# Nanobody substitutions against a HigA family antidote protein

The target is a HigA family addiction module antidote protein from Pseudomonadota.

Target sequence: MHMHNPAHPGEILKDWLDDLDQTIAGFADRIDVSRTTMSKIINGHSRVTADVDLRLAAALGTTEGYWLRIQTQRDLWEAKQQARPNIQRLALAA

Starting nanobody, numbered sequentially along the chain: QVQLQESGGGLVQAGGSLRLSCAASGSISDLATAGWYRQAPGKQREFVAISGLIPTFAAGSVKGRFTISRDNAKNTVYLQMNSLEPEDTAVYYCNVDDGYDLYWGQGTQVTVSA

This is the structural model for those sequences.
């Protein structure tokens, strides 16, 4: 299924933090992630890692891997917006 | 494999209400994360509301007007939308993450006229 312009995980997370009245710095401290790393994730300058996903799941109650799966869908959509080379499917020896 | 189908969208005047439903064709764990997102033309899909293991959250722009709920016996997630504004016009999508896969519905159009 094609997802048109899926939300970036950092933007979703920012909306959650705003709803919870949490600053980026305060939330970073809560989950023991550097404030710089958290800011980069929220602003789209760094990827969510598996470690960060698990910290988010613990703090926010999301299913483990939720943020990674959102990110994967965004990443694939972004890559498809660019010109794609014509790559031949491998053929198995007959 | 879970398939999700949204329904309940339509045209409504500002100040009105709509209730969206998202029916799942497969089994959903009580522990699944379910949510509603929306996308206006030319804009990025944005978070609306989510329900999972901890209490529900709603985006600040819809807080107090929209409520997410779920009926696990019916494998259905709901979004109650009250006090609708023209800015709420979008295609609304539900999603469900069961810890293994993230599923999305096809979307239902909501149009709020002034």
């Amino acid at each position: 299924m094609h997802m048109h312009n899926p939300a970036h995980p950092g933007e979703i997370l920012k909306d959650w933090l705003d709803d919870l009245d949490q600053t980026i710095a305060g939330f970073a401290d809560r989950i023991d992630v550097s404030r710089t790393t958290m800011s980069k994730i929220i602003n789209g300058h760094s990827r969510v890692t598996a470690d960060v996903d698990l910290r988010l799941a613990a703090a926010l109650g999301t299913t483990e891997g939720y943020w990674l799966r959102i990110q994967t869908q965004r990443d694939l959509w972004e890559a498809k917006q660019q010109a794609r080379p014509n790559i031949q499917r491998l053929a198995l020896a007959a | 494999q879970v398939q999700l189908q949204e329904s309940g969208g339509g045209l409504v005047q500002a100040g009105g209400s709509l209730r969206l439903s998202c029916a799942a064709s497969g089994s959903i764990s009580d522990l699944a994360t379910a949510g509603w997102y929306r996308q206006a033309p030319g804009k990025q899909r944005e978070f609306v509301a989510i329900s999972g293991l901890i209490p529900t959250f709603a985006a600040g722009s819809v807080k107090g007007r929209f409520t997410i709920s779920r009926d696990n016996a019916k494998n259905t997630v709901y979004l109650q939308m009250n006090s609708l504004e023209p800015e709420d016009t979008a295609v609304y999508y539900c999603n469900v993450d069961d810890g293994y896969d993230l599923y999305w519905g096809q979307g239902t159009q909501v149009t709020v006229s002034a």

Every structure and binding outcome described here was computed, and none was measured in an experiment.

## CDR2 and the surface around target Trp16 and Gly61

Step 1 combined three binder substitutions, Leu31 to Val, Phe57 to Met and Tyr100 to Phe, which together left predicted affinity about the same. Met57 lay against target Trp16 and Leu20 as Phe57 had, suggesting that a flexible hydrophobic chain could stand in for the ring. Positions 31 and 100 still only grazed target Thr63 and Arg69, respectively. The starting design remained the baseline.

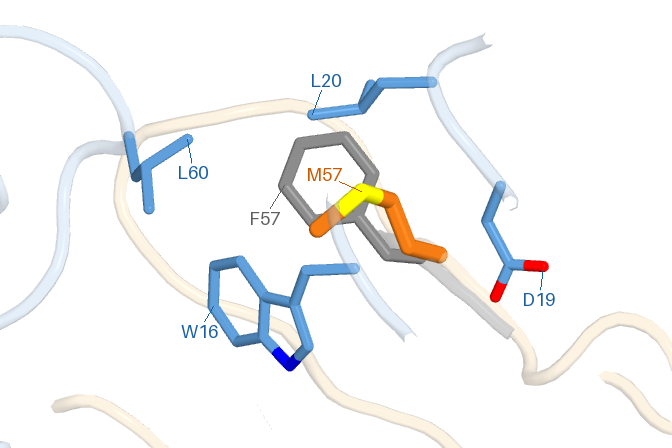
Phe57 to Met near target Trp16, Asp19, Leu20 and Leu60, with the old side chain gray, the new one orange and target residues blue. In every panel, a dashed line is a polar contact in that particular model; only those that persist from model to model count as bonds in the text.

Under step 2, Leu53 to Ile, the modelled interface became neither stronger nor weaker. Both isomers merely brushed target Gly61, so moving the branch point had little contact to affect. Leu53 stayed.

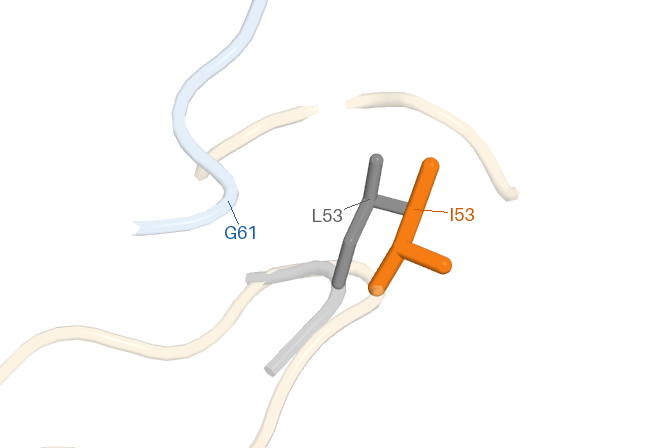
Leu53 to Ile beside target Gly61.

When Gly52 to Thr was introduced in step 3, the predicted verdict was improvement. Glycine had made no lasting contact, whereas threonine rested against target Trp16 and Gly61 and hydrogen-bonded to the backbone of target Leu60. Next door, binder Leu53 gained a main-chain hydrogen bond with the main chain of Gly61. Threonine's methyl and hydroxyl groups appeared to suit a site where nonpolar surface adjoins exposed backbone. This design became the baseline.

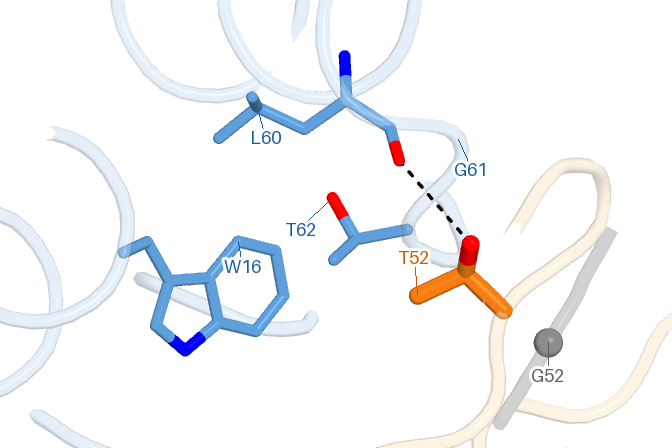
Gly52 to Thr among target Trp16, Leu60, Gly61 and Thr62.

## The CDR loops around target Thr63 and Arg69

Incorporating Phe57 to Ile, Asp97 to Trp and Gly99 to Asp in step 4 sharply reduced predicted affinity, and the complex could not be modelled reliably. In the baseline, Asp97 formed a salt bridge with target Arg69, hydrogen-bonded to target Thr63 and lay against target Tyr66. A bulky, neutral tryptophan could not supply that charge pairing, though the other substitutions may also have contributed. None was kept.

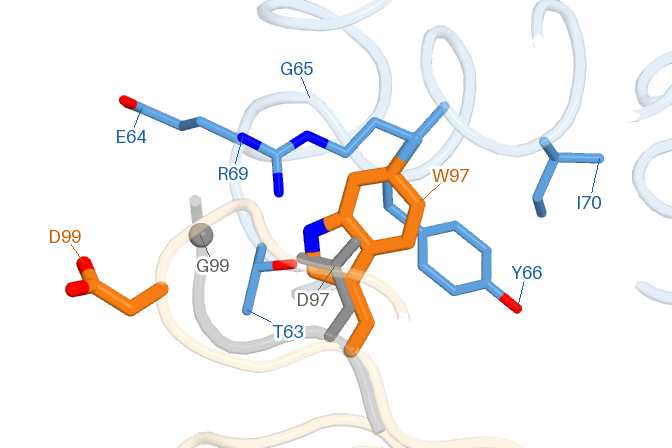
Asp97 to Trp and Gly99 to Asp near target Thr63, Glu64, Tyr66 and Arg69.

Under step 5, Thr52 to Lys with Asp98 to Ser and Gly99 to Leu, the predicted interface became far weaker, with no dependable binding arrangement. Positions 98 and 99 had been marginal to the interface, while Thr52 had touched target Trp16 and bonded to the target Leu60 backbone. Placing a long, charged lysine there was a plausible cause, but it was not tested alone. The baseline held.

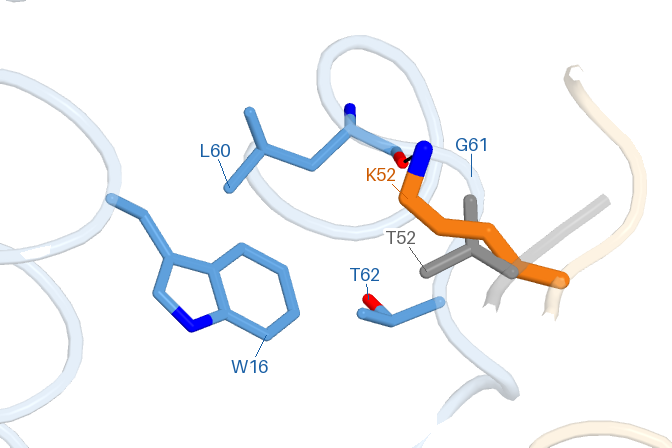
Thr52 to Lys near target Trp16, Leu60, Gly61 and Thr62.

With Gly99 to Glu in step 6, the computed verdict was essentially no change. Glycine had only skirted target Thr63, Glu64 and Arg69. Glutamate leaned on Thr63 and used its backbone to hydrogen-bond to Arg69, but formed no salt bridge. The added contacts brought no evident benefit, and Gly99 was retained.

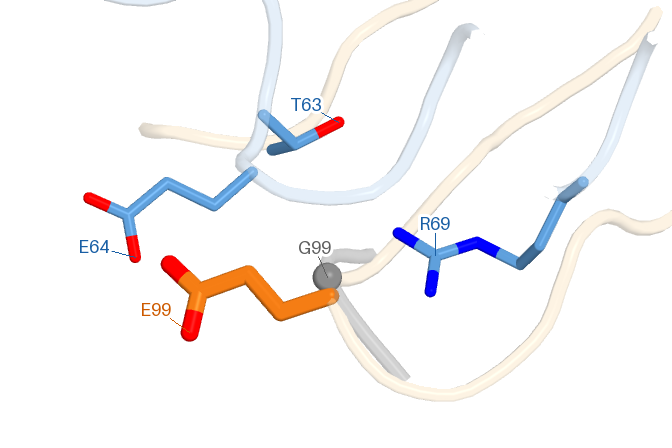
Gly99 to Glu beside target Thr63, Glu64 and Arg69.

Step 7 incorporated Ala32 to Asp, Ile54 to Val and Asp101 to Gly, boosting predicted affinity. The smaller Val54 contacted target Leu60, where isoleucine had contacted target Gly61. Positions 32 and 101 remained at the fringes of target Thr63 and Arg69, respectively.

Elsewhere, the backbones of binder Leu31, Thr33 and Asp97 each gained a hydrogen bond to Thr63. In exchange, the Asp97 side chain lost its bond to Thr63, Leu53 lost its bond to Gly61, and binder Phe47 lost contact with target Trp16. The loops may have settled more favorably around Thr63, but no single substitution could be credited. All three entered the baseline.

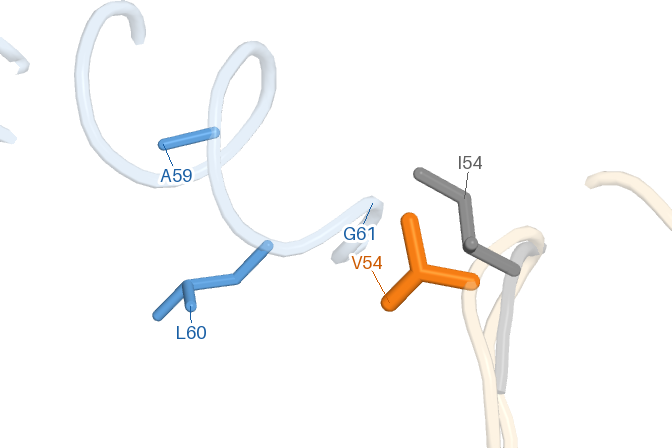
Ile54 to Val near target Ala59, Leu60 and Gly61.

## The patches at target Trp16 and Ile70

Under step 8, Leu53 to Phe, Phe57 to Tyr and Leu102 to Glu, the predicted interface became much weaker and the nanobody's placement uncertain. Leu102 had rested on target Arg69 and Ile70, so glutamate put a charge where a hydrophobic contact had been. Tyrosine added a hydroxyl to the ring facing target Trp16, and Phe53 added bulk near target Gly61. Any of these could have mattered, and all were dropped.

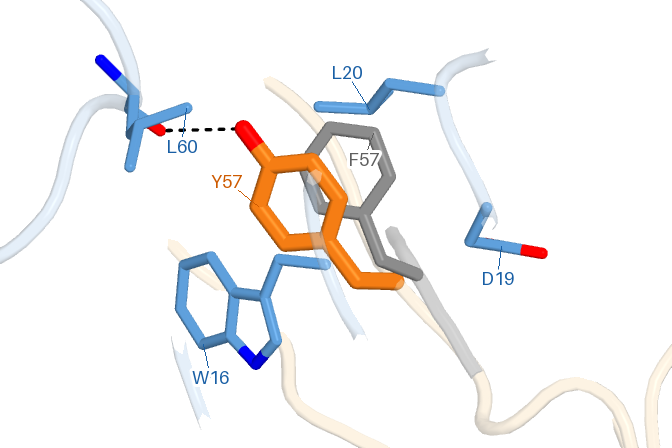
Phe57 to Tyr near target Trp16, Asp19, Leu20 and Leu60.

When step 9 introduced Thr52 to Trp, again with Leu53 to Phe and Phe57 to Tyr, the predicted verdict was severe impairment. No credible complex emerged. Thr52 had fitted against target Trp16, Gly61 and Thr62 while bonding to the target Leu60 backbone, and an indole probably crowded that space. However, the pair shared with step 8 could equally have explained both results. The baseline was unchanged.

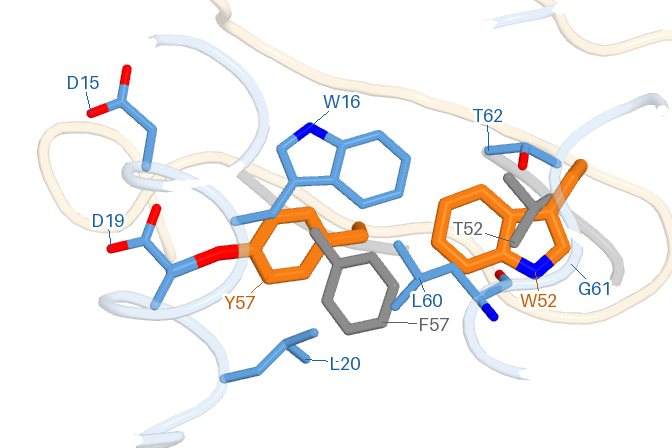
Thr52 to Trp and Phe57 to Tyr near target Trp16, Leu20, Leu60 and Gly61.

## CDR3, CDR1 and the target backbone from Leu60 to Thr63

Incorporating Gly99 to Pro in step 10 reduced predicted affinity. Proline pressed against target Thr63, which glycine had only grazed, but binder Asp97 stopped nestling against Thr63 and binder Thr52 lost contact with target Thr62. Phe47 regained target Trp16, and Leu53 regained its bond to target Gly61 and lay closer against it, without offsetting the decline. Since glutamate had been tolerated here, proline's constrained backbone was a likelier cause than simply having a side chain. Gly99 stayed.

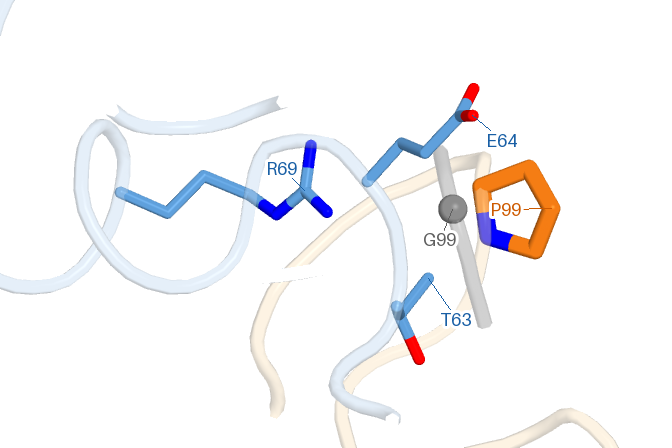
Gly99 to Pro beside target Thr63, Glu64 and Arg69.

Under step 11, Val54 to Pro, Asp97 to Glu and Leu102 to Ile, the modelled interface became far weaker and could not be placed with any certainty. Glutamate preserved the charge facing target Arg69 but lengthened the side chain, and isoleucine reshaped the contact with target Arg69 and Ile70. Proline might also have distorted CDR2 beside target Leu60. Their effects could not be separated, so the fit of glutamate at 97 remained an open question. The baseline stood.

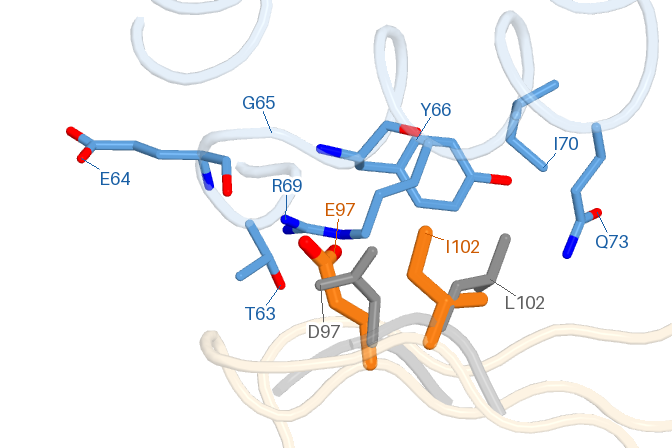
Asp97 to Glu and Leu102 to Ile, overlaid on the baseline pose, near target Thr63, Tyr66, Arg69 and Ile70.

With Thr52 to Ile alone in step 12, the predicted verdict was a large impairment. Isoleucine preserved the contacts with target Trp16, Gly61 and Thr62 but had no hydroxyl for the target Leu60 backbone. Binder Val54 also lost contact with Leu60 and Leu31 lost its bond to target Thr63, although Phe47 regained Trp16. Alongside step 3, this suggested that the site needed a compact hydrogen-bonding residue, and that filling the space was insufficient. Thr52 was kept.

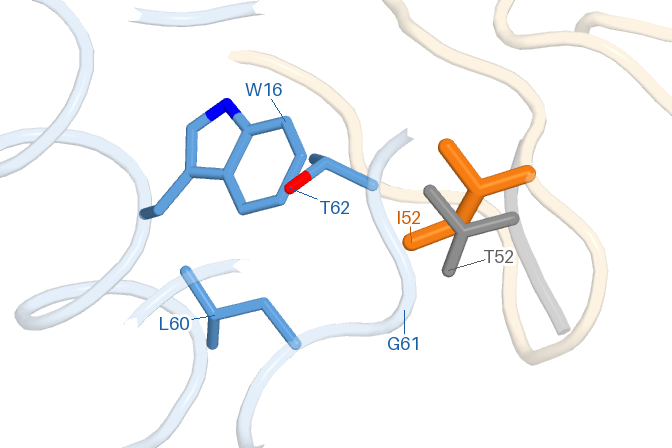
Thr52 to Ile among target Trp16, Leu60, Gly61 and Thr62.

Step 13 incorporated Asp97 to Gln, Gly101 to Asp and Leu102 to Gly, which greatly reduced predicted affinity and left no trustworthy model of the complex. Glutamine removed the charge paired with target Arg69, while glycine removed the side chain covering Arg69 and target Ile70. Those losses seemed more likely causes than Asp101, which earlier baselines had carried. The set was discarded.

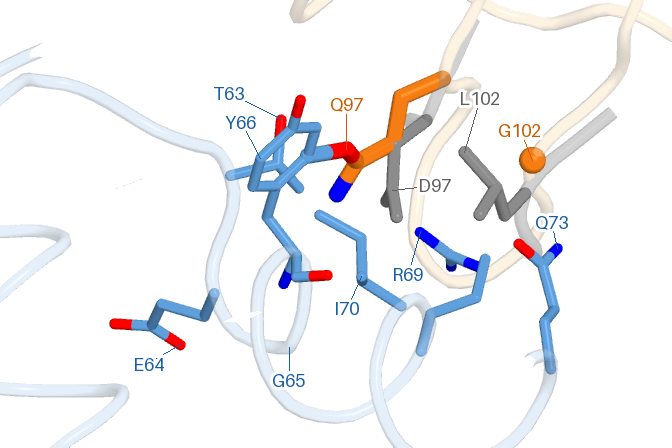
Asp97 to Gln and Leu102 to Gly near target Thr63, Tyr66, Arg69 and Ile70.

Under step 14, Asp32 to Leu, the computed interface became weaker. Leucine made firmer contact with target Thr63 than aspartate had, but neighboring Leu31 lost its backbone bond to that residue, and binder Tyr37 lost contact with target Ala7. Leu53 recovered its bond to target Gly61 and Leu102 reached target Tyr66. As with Pro99, extra nonpolar contact at Thr63 may have displaced more useful interactions. Asp32 remained.

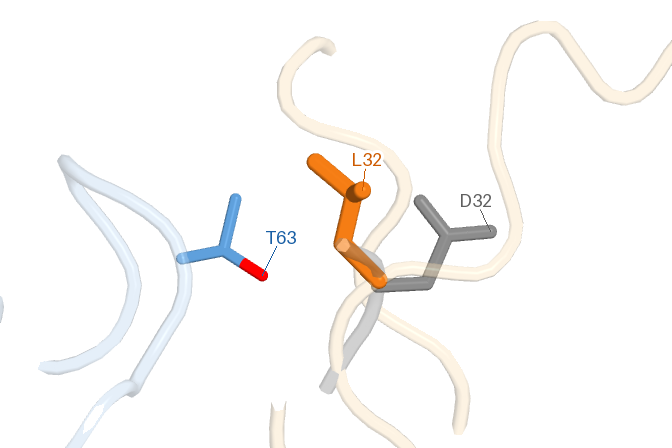
Asp32 to Leu beside target Thr63.

When Asp97 to Arg was introduced in step 15, the predicted verdict was severe impairment, with no reliable docking. Aspartate had lain against target Thr63 and Tyr66 and paired with target Arg69. Arginine brought a longer, like-charged side chain to that spot, probably causing repulsion, crowding or both. This lone substitution was the clearest evidence that position 97 mattered, and the baseline kept its aspartate.

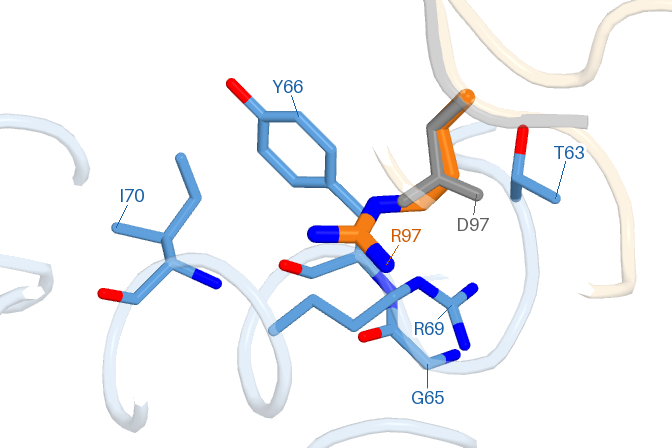
Asp97 to Arg, overlaid on the baseline pose, near target Thr63, Tyr66 and Arg69.

## Around target Tyr66 and Asp19

Incorporating Ala59 to Asn, Asp97 to Thr and Leu102 to Arg in step 16 steeply reduced predicted affinity, and the binding mode was unresolved. Binder Ala59 had scarcely reached target Asp15. The other substitutions removed the negative partner of target Arg69 and replaced its hydrophobic neighbor with a positive charge. That looked the likelier explanation, though nothing was isolated. None was carried forward.

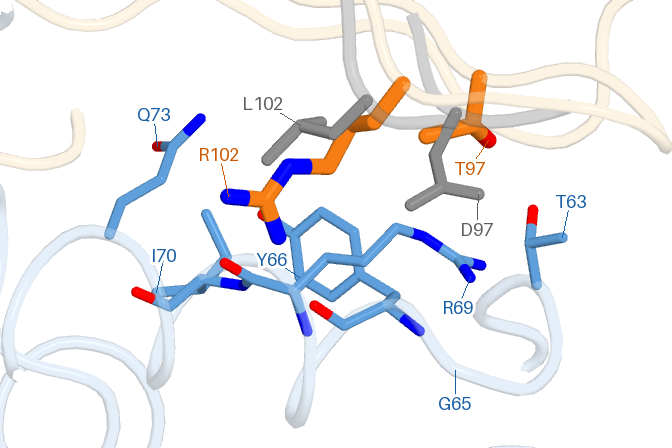
Asp97 to Thr and Leu102 to Arg, overlaid on the baseline pose, near target Tyr66, Arg69 and Ile70.

Under step 17, Thr33 to Tyr, the predicted interface became far weaker, and no convincing complex was found. Thr33 had hydrogen-bonded to both the side chain and the backbone of target Thr63 while touching target Tyr66. Tyrosine also carries a hydroxyl, but at the far end of a large ring, probably beyond the position those short-range bonds required. Thr33 stayed.

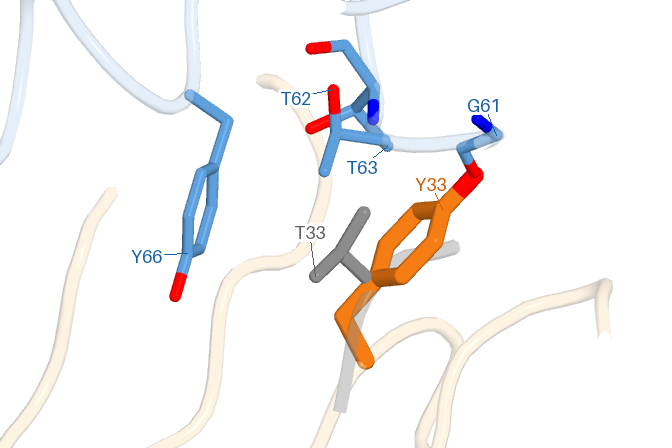
Thr33 to Tyr near target Gly61, Thr62, Thr63 and Tyr66.

With Ala58 to Tyr in step 18, the predicted verdict was improvement. Alanine had been only loosely near target Asp19, whereas Tyr58 hydrogen-bonded to it through its own backbone. Binder Phe47 gained contacts with target Asp15 and Trp16, and Leu53 recovered its bond to target Gly61. Binder Ile50 lost contact with target Tyr66, and Thr52 with target Thr62. Because the new bond did not involve the ring, the benefit may have come from a repositioned CDR2. This design became the baseline.

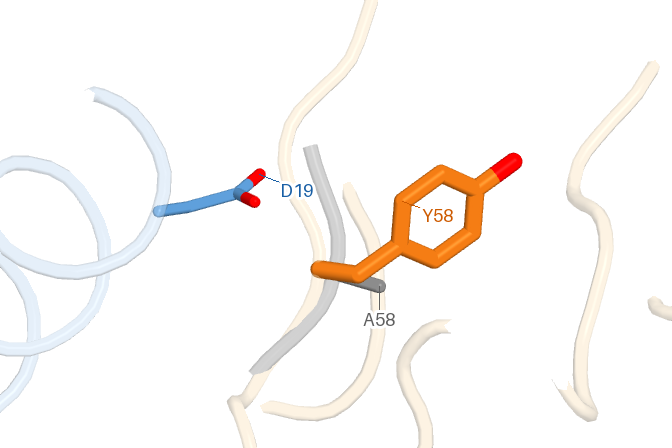
Ala58 to Tyr beside target Asp19.

Step 19 incorporated Tyr58 to Lys, Asn95 to Ile and Asp97 to Val, heavily reducing predicted affinity and leaving the complex poorly defined. Valine could not form the salt bridge to target Arg69, in keeping with the other replacements of Asp97. Lysine may also have disturbed the backbone bond from position 58 to target Asp19, while Asn95 had only grazed target Tyr66. The blame could not be apportioned, and the baseline stood.

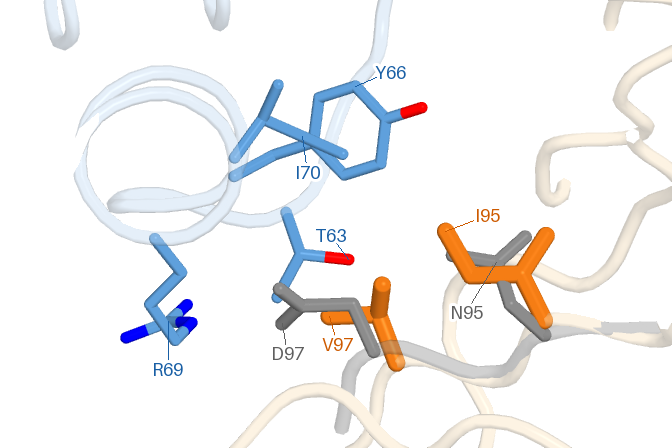
Asp97 to Val and Asn95 to Ile, overlaid on the baseline pose, near target Thr63, Tyr66, Arg69 and Ile70.

## The whole interface

The best design came from step 18 and carried Ala32 to Asp, Gly52 to Thr, Ile54 to Val, Ala58 to Tyr and Asp101 to Gly. It was predicted to bind far better than the start, through a confidently modelled interface.

Final nanobody: QVQLQESGGGLVQAGGSLRLSCAASGSISDLDTAGWYRQAPGKQREFVAISTLVPTFYAGSVKGRFTISRDNAKNTVYLQMNSLEPEDTAVYYCNVDDGYGLYWGQGTQVTVSA

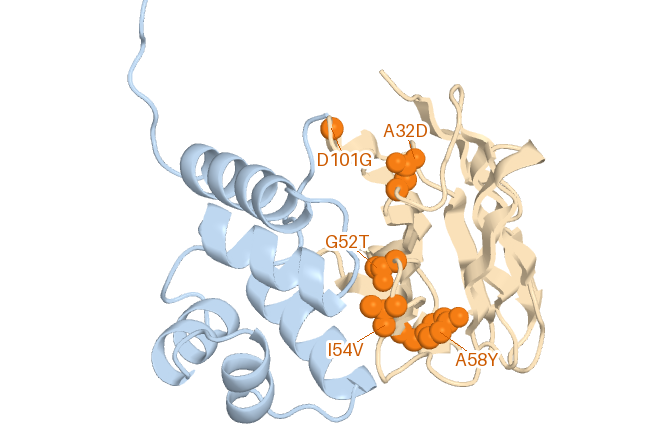
The final complex, with the target pale blue, the binder pale orange and side chains that differ from the start as orange spheres.

The predictions favored short polar side chains along the target stretch from Leu60 to Arg69: binder Thr52 at the Leu60 backbone, Thr33 at Thr63 and Asp97 opposite Arg69. Each position had a lone replacement that severely weakened predicted binding.

Hydrophobic residues surrounded these anchors. Binder Phe47, Ile50, Val54 and Phe57 covered the patch formed by target Ile12, Trp16, Leu20 and Leu60, with methionine apparently tolerated at 57. Leu102 covered target Tyr66, Arg69 and Ile70, though it was never varied alone. At target Asp19, the models favored Tyr58 alongside a salt bridge from binder Lys63. Framework Tyr37, Gln39, Gln44, Arg45 and Trp104 engaged the target's N-terminal segment, Glu11, Tyr66 and Gln73, but their preferences went untested.

The predictions argued against bulk at 33, a larger or purely nonpolar side chain at 52, and giving up aspartate at 97, especially for a positive charge. They also disfavored Leu32 and Pro99, which touched target Thr63 more closely yet lowered predicted affinity.